The target was a DUF3892 domain-containing protein from Lactococcus, possibly a single domain of it, with the sequence: MANYQITHIRVSDNNATSTEKITHVKILANDPAYTVNDIIGLIQQGHQFFYTTTPYQTTKSFIEVATSSLGNKYIRTKANYTTRDNLLSLPRF

Its site comprised a threonine-rich loop and neighbouring strands. The starting binder was an antibody Fv: VH: QVQLVESGGGVVQPGRSLRLSCAASGFTFSRYYMHWVRQAPGKGLEWVAIILYDGEQKYYADSVKGRFTISRDNSKNTLHLQMNSLRAEDTAIYYCARDIDFDDDDEVGPALDVWGQGTTVTVSS VL: QSVLTQPPSVSEAPRQRVTISCSGSSSLIENSNVNWYQQFPGKAPKLLIYYNNKRPSGVSDRFSGSKSGTSASLAISGLQSEDEAYYYCAAGDESRERYVFGGGTKLTVL

Predicted structure:
């Protein structure tokens, strides 16, 4: 099991208000971008993914797999106790 | 061997500019947030600035906002501090510092685990 | 005046135990990860305790950190003359987007 930091996201719609629109991510110290389906597969294999939105955050914002009302799998932030964690606020690429 | 080495300090007149550099070695520089911290003669530590791994996200102490710019060149493993409009109160030893790696723990946040020896800046007439 | 308050100095005899306090707001202590730095005269600071109570590799278990409410403490047991130094607490402040050091505490071993 590995613990990976997501640093950037790519969205299908620049004005997206839902993490369902995330198509690709970048991982710290890794070269290529990964599709969201790659990440879902790695999470299902027991790997952990997290992000932070500020350097002053005190706990990691972990990622989970979710299913949309149409049955499509996507990634989102696991429920946490801070209201400032927002996956969509990560830098775009 | 993990190492940070600062350079570029000196004596300058108020209102002038100075550029500090920090050379990093012995670790994957692009993986780490980096800081500048200063210490005026006979005084405590004062945090100055942080820059995140990608070089885009930057945060500054109120005392230096608008005058100082932190930057990094990940291809050369260097951190920089451009100091403009220098004042007497900017006189200090300036330290380059590495933020700790986030791996394996649930906790995150700044913790400065590697420090350089510092470079001295004196602002006087 | 630092928003993290430390006593300016503490002293204690060799082989005894001393604590150094650090107090501040909920955002700086209670809701934050507190670190401690050791600095000898003329030298760069060294990370001594991070995230409230964790020790970096190479730091003696004579040093320990704890946190309760709006107060954090560094404890040093089995005091030795080489422990004479300045000690700084520090914390991130998310609401003000900064990192804050305490004013520092000079430890003297009598």
């Amino acid at each position: 099991m590995a613990n990976y930091q997501i640093t950037h996201i790519r969205v299908s719609d620049n004005n997206a208000t839902s993490t369902e629109k995330i198509t690709h991510v970048k991982i710290l110290a890794n070269d290529p971008a990964y599709t969201v389906n790659d990440i879902i597969g790695l999470i299902q294999q027991g790997h952990q993914f997290f992000y932070t939105t500020t350097p002053y955050q005190t706990t990691k914002s972990f990622i989970e797999v979710a299913t949309s009302s149409l049955g499509n799998k996507y990634i989102r932030t696991k429920a946490n106790y801070t209201t400032r964690d927002n996956l969509l606020s990560l830098p775009r690429f | 061997q993990v190492q940070l080495v600062e350079s570029g300090g000196g004596v300058v007149q108020p209102g002038r500019s100075l550029r500090l550099s920090c050379a990093a070695s012995g670790f994957t520089f692009s993986r780490y947030y980096m800081h500048w911290v200063r210490q005026a003669p006979g005084k405590g530590l004062e945090w100055v600035a942080i820059i995140l791994y990608d070089g885009e996200q930057k945060y500054y102490a109120d005392s230096v906002k608008g005058r100082f710019t932190i930057s990094r060149d990940n291809s050369k493993n260097t951190l920089h501090l451009q100091m403009n409009s220098l004042r007497a109160e900017d006189t200090a030893i300036y330290y380059c510092a590495r933020d700790i790696d986030f791996d394996d723990d649930d906790e995150v946040g700044p913790a400065l685990d590697v420090w350089g020896q510092g470079t001295t800046v004196t602002v006087s007439s | 005046q630092s928003v993290l308050t430390q006593p300016p100095s503490v002293s204690e005899a060799p082989r005894q135990r001393v604590t150094i306090s650090c107090s501040g707001s909920s955002s700086l202590i209670e809701n934050s990860n507190v670190n401690w730095y050791q600095q000898f005269p003329g030298k760069a600071p060294k990370l001594l305790i991070y995230y409230n109570n964790k020790r970096p590799s190479g730091v003696s278990d004579r040093f320990s950190g704890s946190k309760s409410g709006t107060s954090a403490s560094l404890a040093i047991s089995g005091l030795q003359s080489e422990d004479e130094a300045y000690y700084y607490c520090a914390a991130g402040d998310e609401s003000r987007e900064r990192y804050v050091f305490g004013g520092g505490t000079k430890l003297t071993v009598l």

Heavy- and light-chain residues carry the prefixes H: and L: and are numbered sequentially along each chain; target residues have no prefix. Initially, CDR-H3 made backbone hydrogen bonds with Gln57, Thr58 and Lys60, while the heavy-chain loops and CDR-L3 gathered around Pro55 and Tyr56. No binder was made or assayed, and all structures and outcomes are predictions. Each mutant was compared with the parent, the best design up to that point.

The first mutant was L:N31L + L:D93R. L:Asn31 in CDR-L1 had only grazed Thr58, and L:Asp93 in CDR-L3 had only grazed Tyr56. Predicted binding was greatly reduced, and the mutant could not be placed reliably on the target. Such slight contacts did not explain the loss, although either polar residue may have helped shape its own loop.

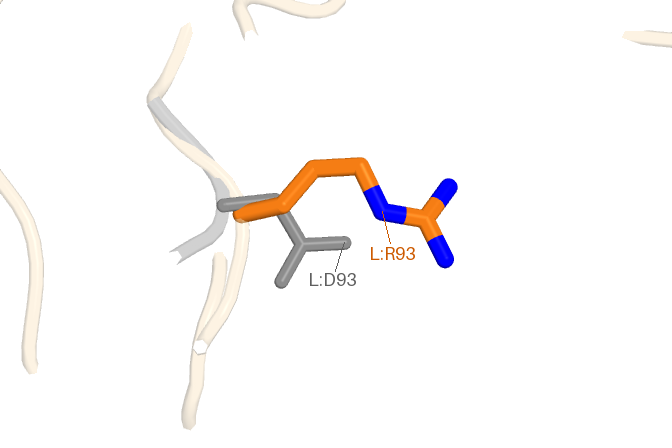
L:D93R overlaid on the parent's pose, with the old side chain gray and the new one orange; target residues, blue in close-ups, are too distant to appear. Each close-up shows one of several predicted models, with close polar atoms joined by dashes; the text goes by what most predictions agree on, which may be fewer bonds.

H:D106K + L:N33D altered two residues facing the target loop. H:Asp106 in CDR-H3 had shared a backbone hydrogen bond with Lys60 and rested on Phe62, while L:Asn33 in CDR-L1 had hydrogen-bonded to the Thr58 backbone and packed against that residue. Predicted binding fell sharply, leaving no dependable pose. The new lysine may have been repelled by Lys60, and aspartate lacks the amide with which asparagine can donate a hydrogen bond.

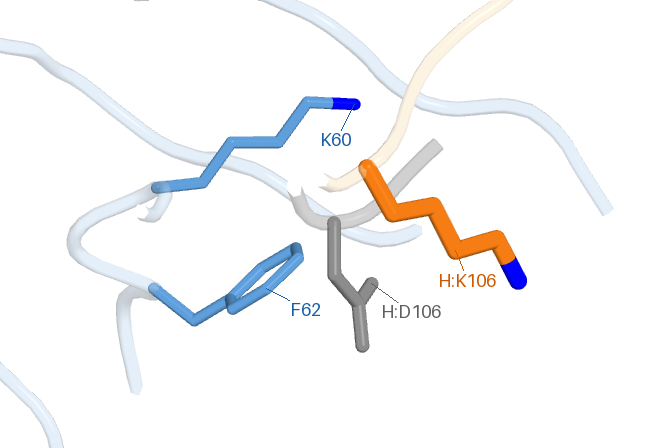
H:D106K overlaid on the parent's pose, with Lys60 and Phe62.

L:R98E reversed the charge of a CDR-L3 residue that lay at the edge of Tyr56. Predicted binding was essentially unchanged, and the parent was kept. The glutamate was just as peripheral, suggesting that charge mattered little here.

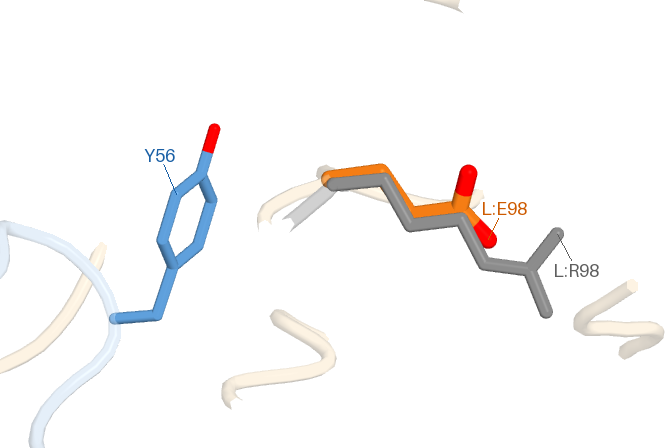
L:R98E beside Tyr56.

In H:L52Y + H:E107D, the CDR-H2 leucine had packed against Pro55 and the CDR-H3 glutamate had brushed Thr58 and Lys60. The pair greatly reduced predicted binding, and no convincing complex emerged. Tyrosine may have crowded the proline, or the shorter aspartate may have held its charge too near the CDR-H3 backbone.

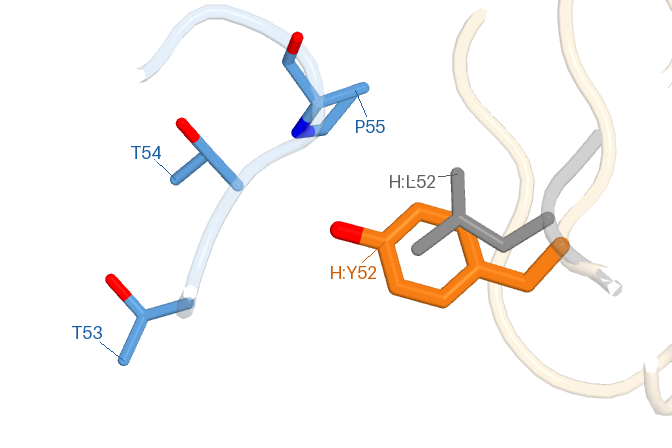
H:L52Y with Thr53, Thr54 and Pro55.

L:E94L + L:Y99I put aliphatic side chains into CDR-L3. L:Glu94 had hydrogen-bonded to Thr54 and packed on Tyr56, which L:Tyr99 touched only lightly. Predicted binding was reduced. Both new residues lay against Tyr56, the leucine also met Thr54, and H:Phe102 reached Gln5, but H:Pro110 lost its hold on Pro55 and Tyr56. The added hydrophobic contact may have come at the cost of seating CDR-H3 properly.

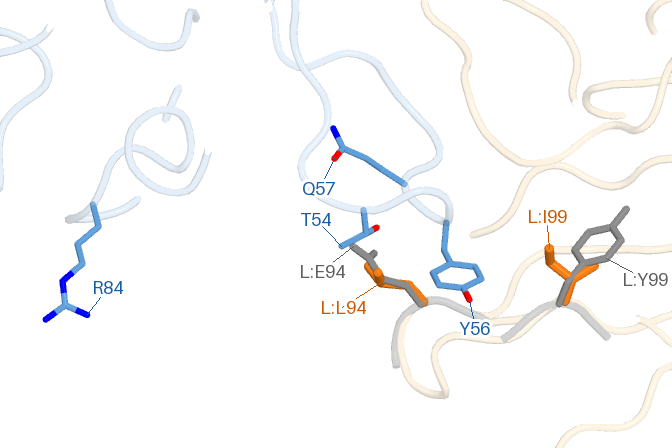
L:E94L + L:Y99I with Thr54, Tyr56, Gln57 and Arg84.

H:V108E + H:P110K introduced charges into CDR-H3. H:Val108 had nestled against Thr52 and the stretch from Gln57 to Lys60, with a backbone hydrogen bond to Thr58; H:Pro110 had rested on Pro55 and Tyr56. A large reduction in predicted binding followed, with no well-defined pose. Burying charged groups is costly, and removing the proline probably also loosened the loop.

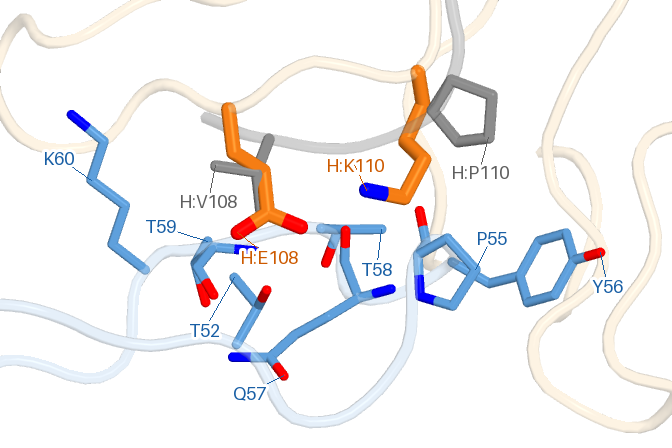
H:V108E + H:P110K overlaid on the parent's pose, with Thr52 and Pro55 through Lys60.

H:V108T + H:P110D replaced the same valine and proline, which had together covered Thr52 and Pro55 through Lys60. Predicted binding was again greatly reduced, and the pose was uncertain. Threonine nearly matches valine in shape, so either its hydroxyl was unwelcome or the exchange of proline for a charge was enough. Neither position was varied alone.

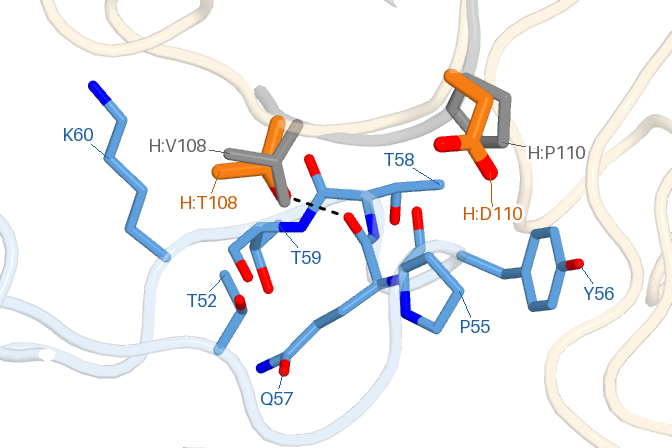
H:V108T + H:P110D with Thr52 and Pro55 through Lys60.

H:Y59V shortened a CDR-H2 side chain whose ring had lain against both Pro55 and Tyr56. This reduced predicted binding. Valine reached Tyr56 but not Pro55, and the L:Glu97 backbone lost its hydrogen bond to Tyr56, although H:Tyr53 gained one to Thr7. A broad ring seemed necessary to span both target residues.

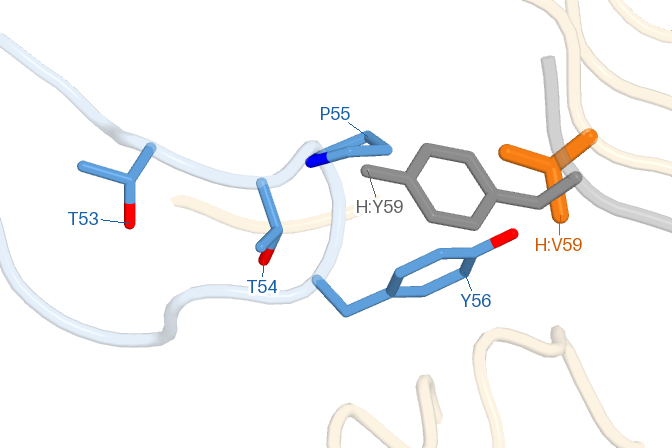
H:Y59V with Thr53, Thr54, Pro55 and Tyr56.

H:L52F + H:Y59R changed two CDR-H2 residues that had packed on Pro55, the tyrosine also on Tyr56. Predicted binding was reduced relative to the parent. Phenylalanine kept the Pro55 contact, but arginine merely skimmed Tyr56, and H:Pro110 slipped off Pro55. As with valine, loss of the ring at H:59 was a plausible cause, though the phenylalanine may have contributed.

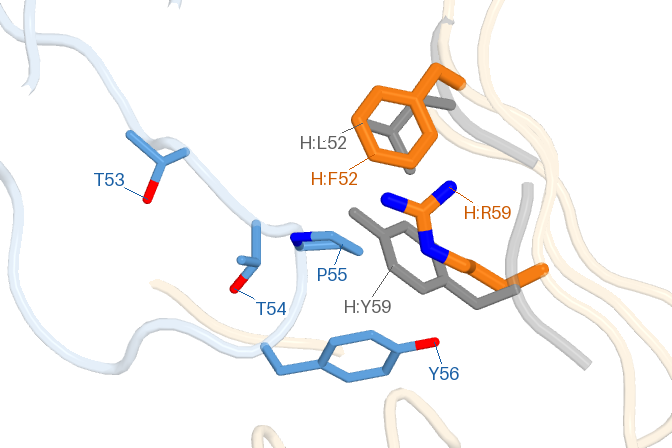
H:L52F + H:Y59R with Thr53, Thr54, Pro55 and Tyr56.

H:L52F + L:E94Y placed aromatic rings where leucine had met Pro55 and glutamate had engaged Thr54 and Tyr56. The reduction in predicted binding was large, and no reliable arrangement was found. Added bulk on both sides of the target loop may have left it too little room.

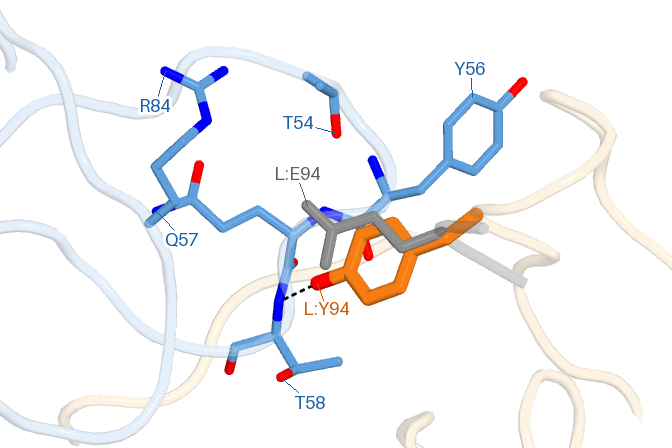
L:E94Y with Thr54, Tyr56, Gln57, Thr58 and Arg84.

H:L52F + L:G92D combined the same replacement over Pro55 with a change at a CDR-L3 glycine that had scarcely reached Tyr56. Predicted binding dropped steeply, again without a credible pose. Phenylalanine had been compatible with a pose alongside H:Y59R, which cast suspicion on the aspartate, a charged side chain where there had been none. Still, every mutant with a ring at H:52 had fared worse than the parent.

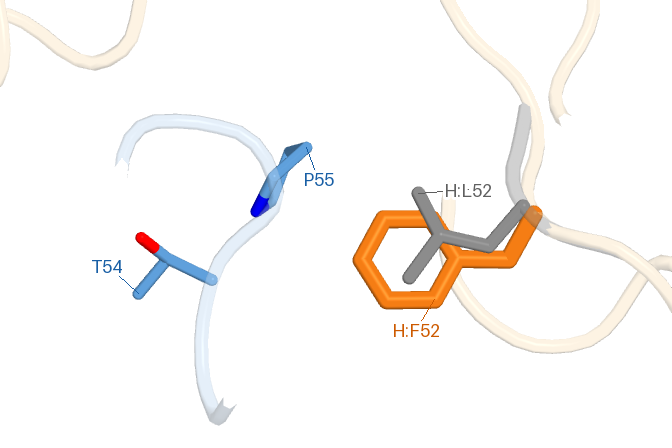
H:L52F overlaid on the parent's pose, with Thr54 and Pro55.

H:Y59W + H:E107S enlarged the ring that packed on Pro55 and Tyr56 and shortened the glutamate that skirted Thr58 and Lys60. Predicted binding was improved, and this mutant became the parent. Both new residues kept their predecessors' contacts. Elsewhere, H:Tyr53 hydrogen-bonded to Thr7 and H:Phe102 reached Asn3, while L:Glu94 gave up its hydrogen bond to Thr54. Tryptophan may have covered the target loop more fully, or serine may have eased charge repulsion within the acidic CDR-H3.

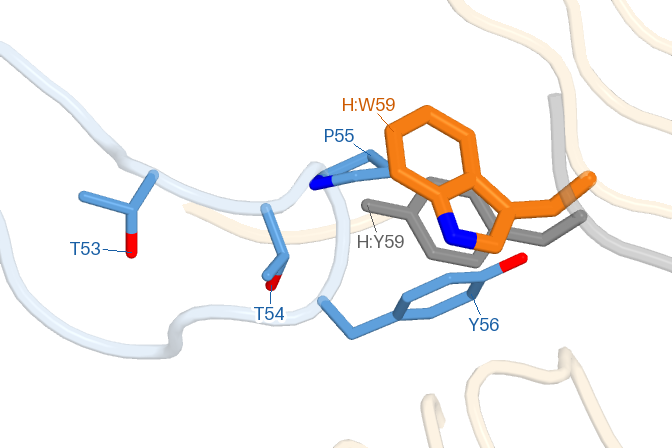
H:Y59W with Thr53, Thr54, Pro55 and Tyr56.

H:Y33S removed a CDR-H1 ring that, in this parent, had packed on Pro55 and hydrogen-bonded to Gln5. Predicted binding improved, and the mutation was carried forward. Serine made no lasting target contact, and the hydrogen bonds from H:Tyr53 to Thr7 and from H:Gly109 to Gln57 disappeared. The contacts did not account for the gain.

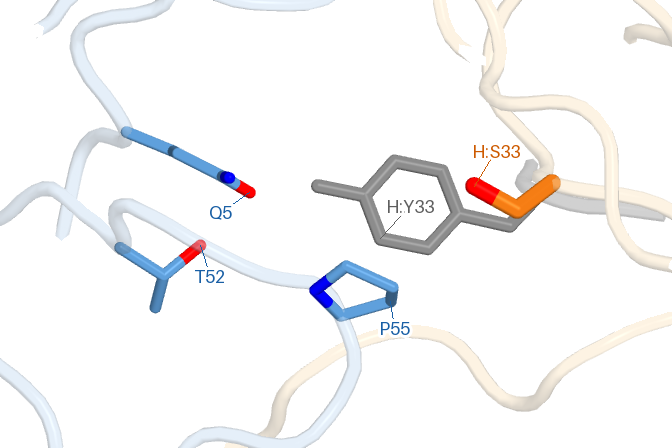
H:Y33S with Gln5, Thr52 and Pro55.

In H:R31W + H:D104Q, the CDR-H1 arginine had lain along Leu28 and Ala29, and the CDR-H3 aspartate had been marginally in touch with Asn3 and Lys60. Predicted binding was greatly reduced. Tryptophan retained only Ala29, glutamine brushed the target's N-terminal residues and Lys60, and H:Phe102 left Asn3, although H:Val108 packed on Gln57. The rigid ring may have fitted Leu28 less well than a flexible arginine, and neutralizing the aspartate may have weakened attraction to Lys60.

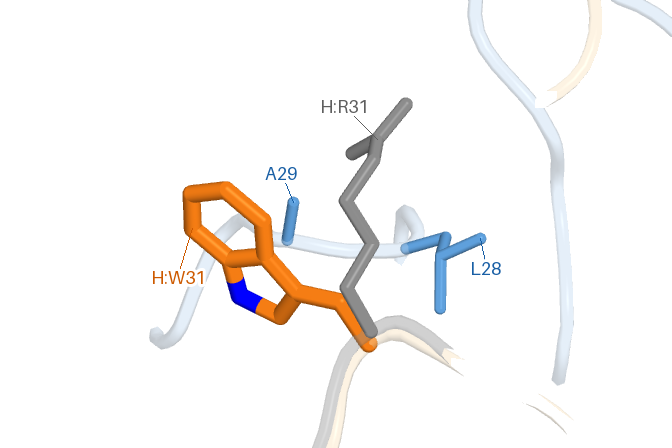
H:R31W with Leu28 and Ala29.

H:W59Y restored the original tyrosine where tryptophan had covered Pro55 and Tyr56. Predicted binding remained about the same, so the parent kept its tryptophan. Tyrosine made the same contacts, indicating that either ring sufficed. This pointed to H:E107S as the likelier source of the earlier paired gain, although the background now included H:Ser33.

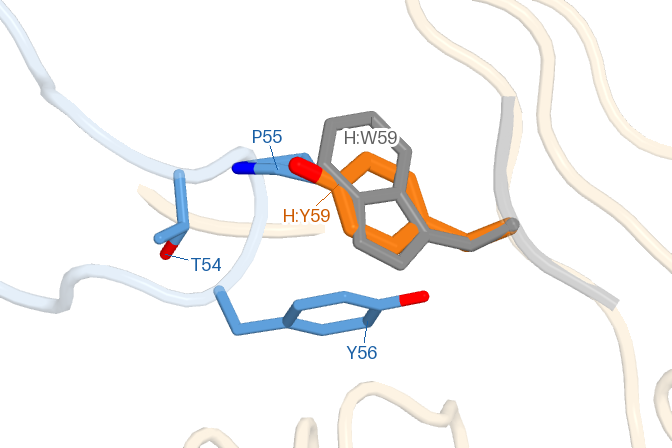
H:W59Y with Thr54, Pro55 and Tyr56.

H:S33Y + H:Y53E reversed the CDR-H1 mutation, whose serine had stayed clear of the target, and replaced a CDR-H2 tyrosine that had packed on Thr7 and Leu28. Predicted binding was improved, and both mutations entered the parent. H:Tyr33 regained Gln5 and Pro55, while the glutamate packed on Leu28 alone. The H:Gly109 hydrogen bond to Gln57 returned, framework H:Trp47 met Tyr56, and H:Gln57 reached Pro91. Only H:Y53E separated this design from the earlier H:Y59W + H:E107S parent, so it accounted for the net advance. Perhaps tyrosines at both H:33 and H:53 had hindered seating, and removing either gave relief.

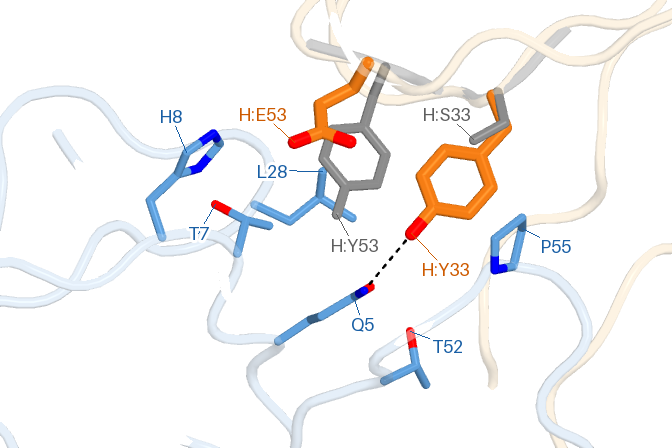
H:S33Y + H:Y53E with Gln5, Thr7, His8, Leu28, Thr52 and Pro55.

H:S107Y put a large ring at the CDR-H3 position where serine had lightly touched Thr58 and Lys60. Predicted binding was greatly reduced, and the mutant had no trustworthy pose. Despite its slight target contact, this position probably lacked room for a ring, or needed a smaller or more flexible residue to preserve the neighbouring backbone hydrogen bonds.

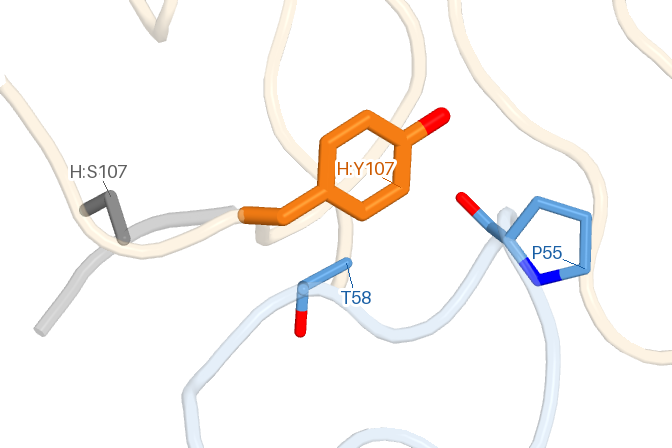
H:S107Y overlaid on the parent's pose, with Pro55 and Thr58.

The best design overall carried H:Y53E + H:Y59W + H:E107S and an unaltered light chain. Its interface was modelled with confidence, and its predicted binding was greatly improved over the start. Its sequence was: VH: QVQLVESGGGVVQPGRSLRLSCAASGFTFSRYYMHWVRQAPGKGLEWVAIILEDGEQKWYADSVKGRFTISRDNSKNTLHLQMNSLRAEDTAIYYCARDIDFDDDDSVGPALDVWGQGTTVTVSS VL: QSVLTQPPSVSEAPRQRVTISCSGSSSLIENSNVNWYQQFPGKAPKLLIYYNNKRPSGVSDRFSGSKSGTSASLAISGLQSEDEAYYYCAAGDESRERYVFGGGTKLTVL

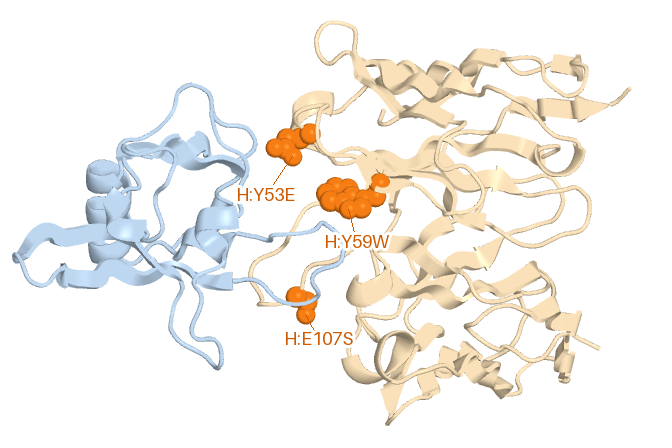
The final complex, with the target pale blue, the binder pale orange and side chains that differ from the start as orange spheres.

Taken together, the predictions favored a largely nonpolar cradle for Pro55 and Tyr56, with tyrosine or tryptophan at H:59, leucine at H:52 and proline at H:110. They also favored a CDR-H3 able to hydrogen-bond through its backbone with Gln57, Thr58 and Lys60, with valine at H:108, a small neutral serine at H:107 and aspartates near Lys60. Around this core, the best design used H:Phe102 against the target's strands, H:Arg31 and H:Glu53 against Leu28, H:Asn33's light-chain counterpart in numbering aside, L:Asn33 against the Thr58 backbone, and L:Glu94 and L:Glu97 against Tyr56. Tyrosine at H:33 did best when paired with glutamate at H:53.

The predictions disfavored a non-aromatic residue at H:59 and a bulky ring at H:107. On the less certain evidence of paired mutations, they also argued against rings at H:31, H:52 or L:94, polar or charged replacements at H:108 and H:110, a positive charge at H:106, and remodelling the light-chain loops beside Tyr56 and Thr58, where only the charge reversal at L:98 was tolerated.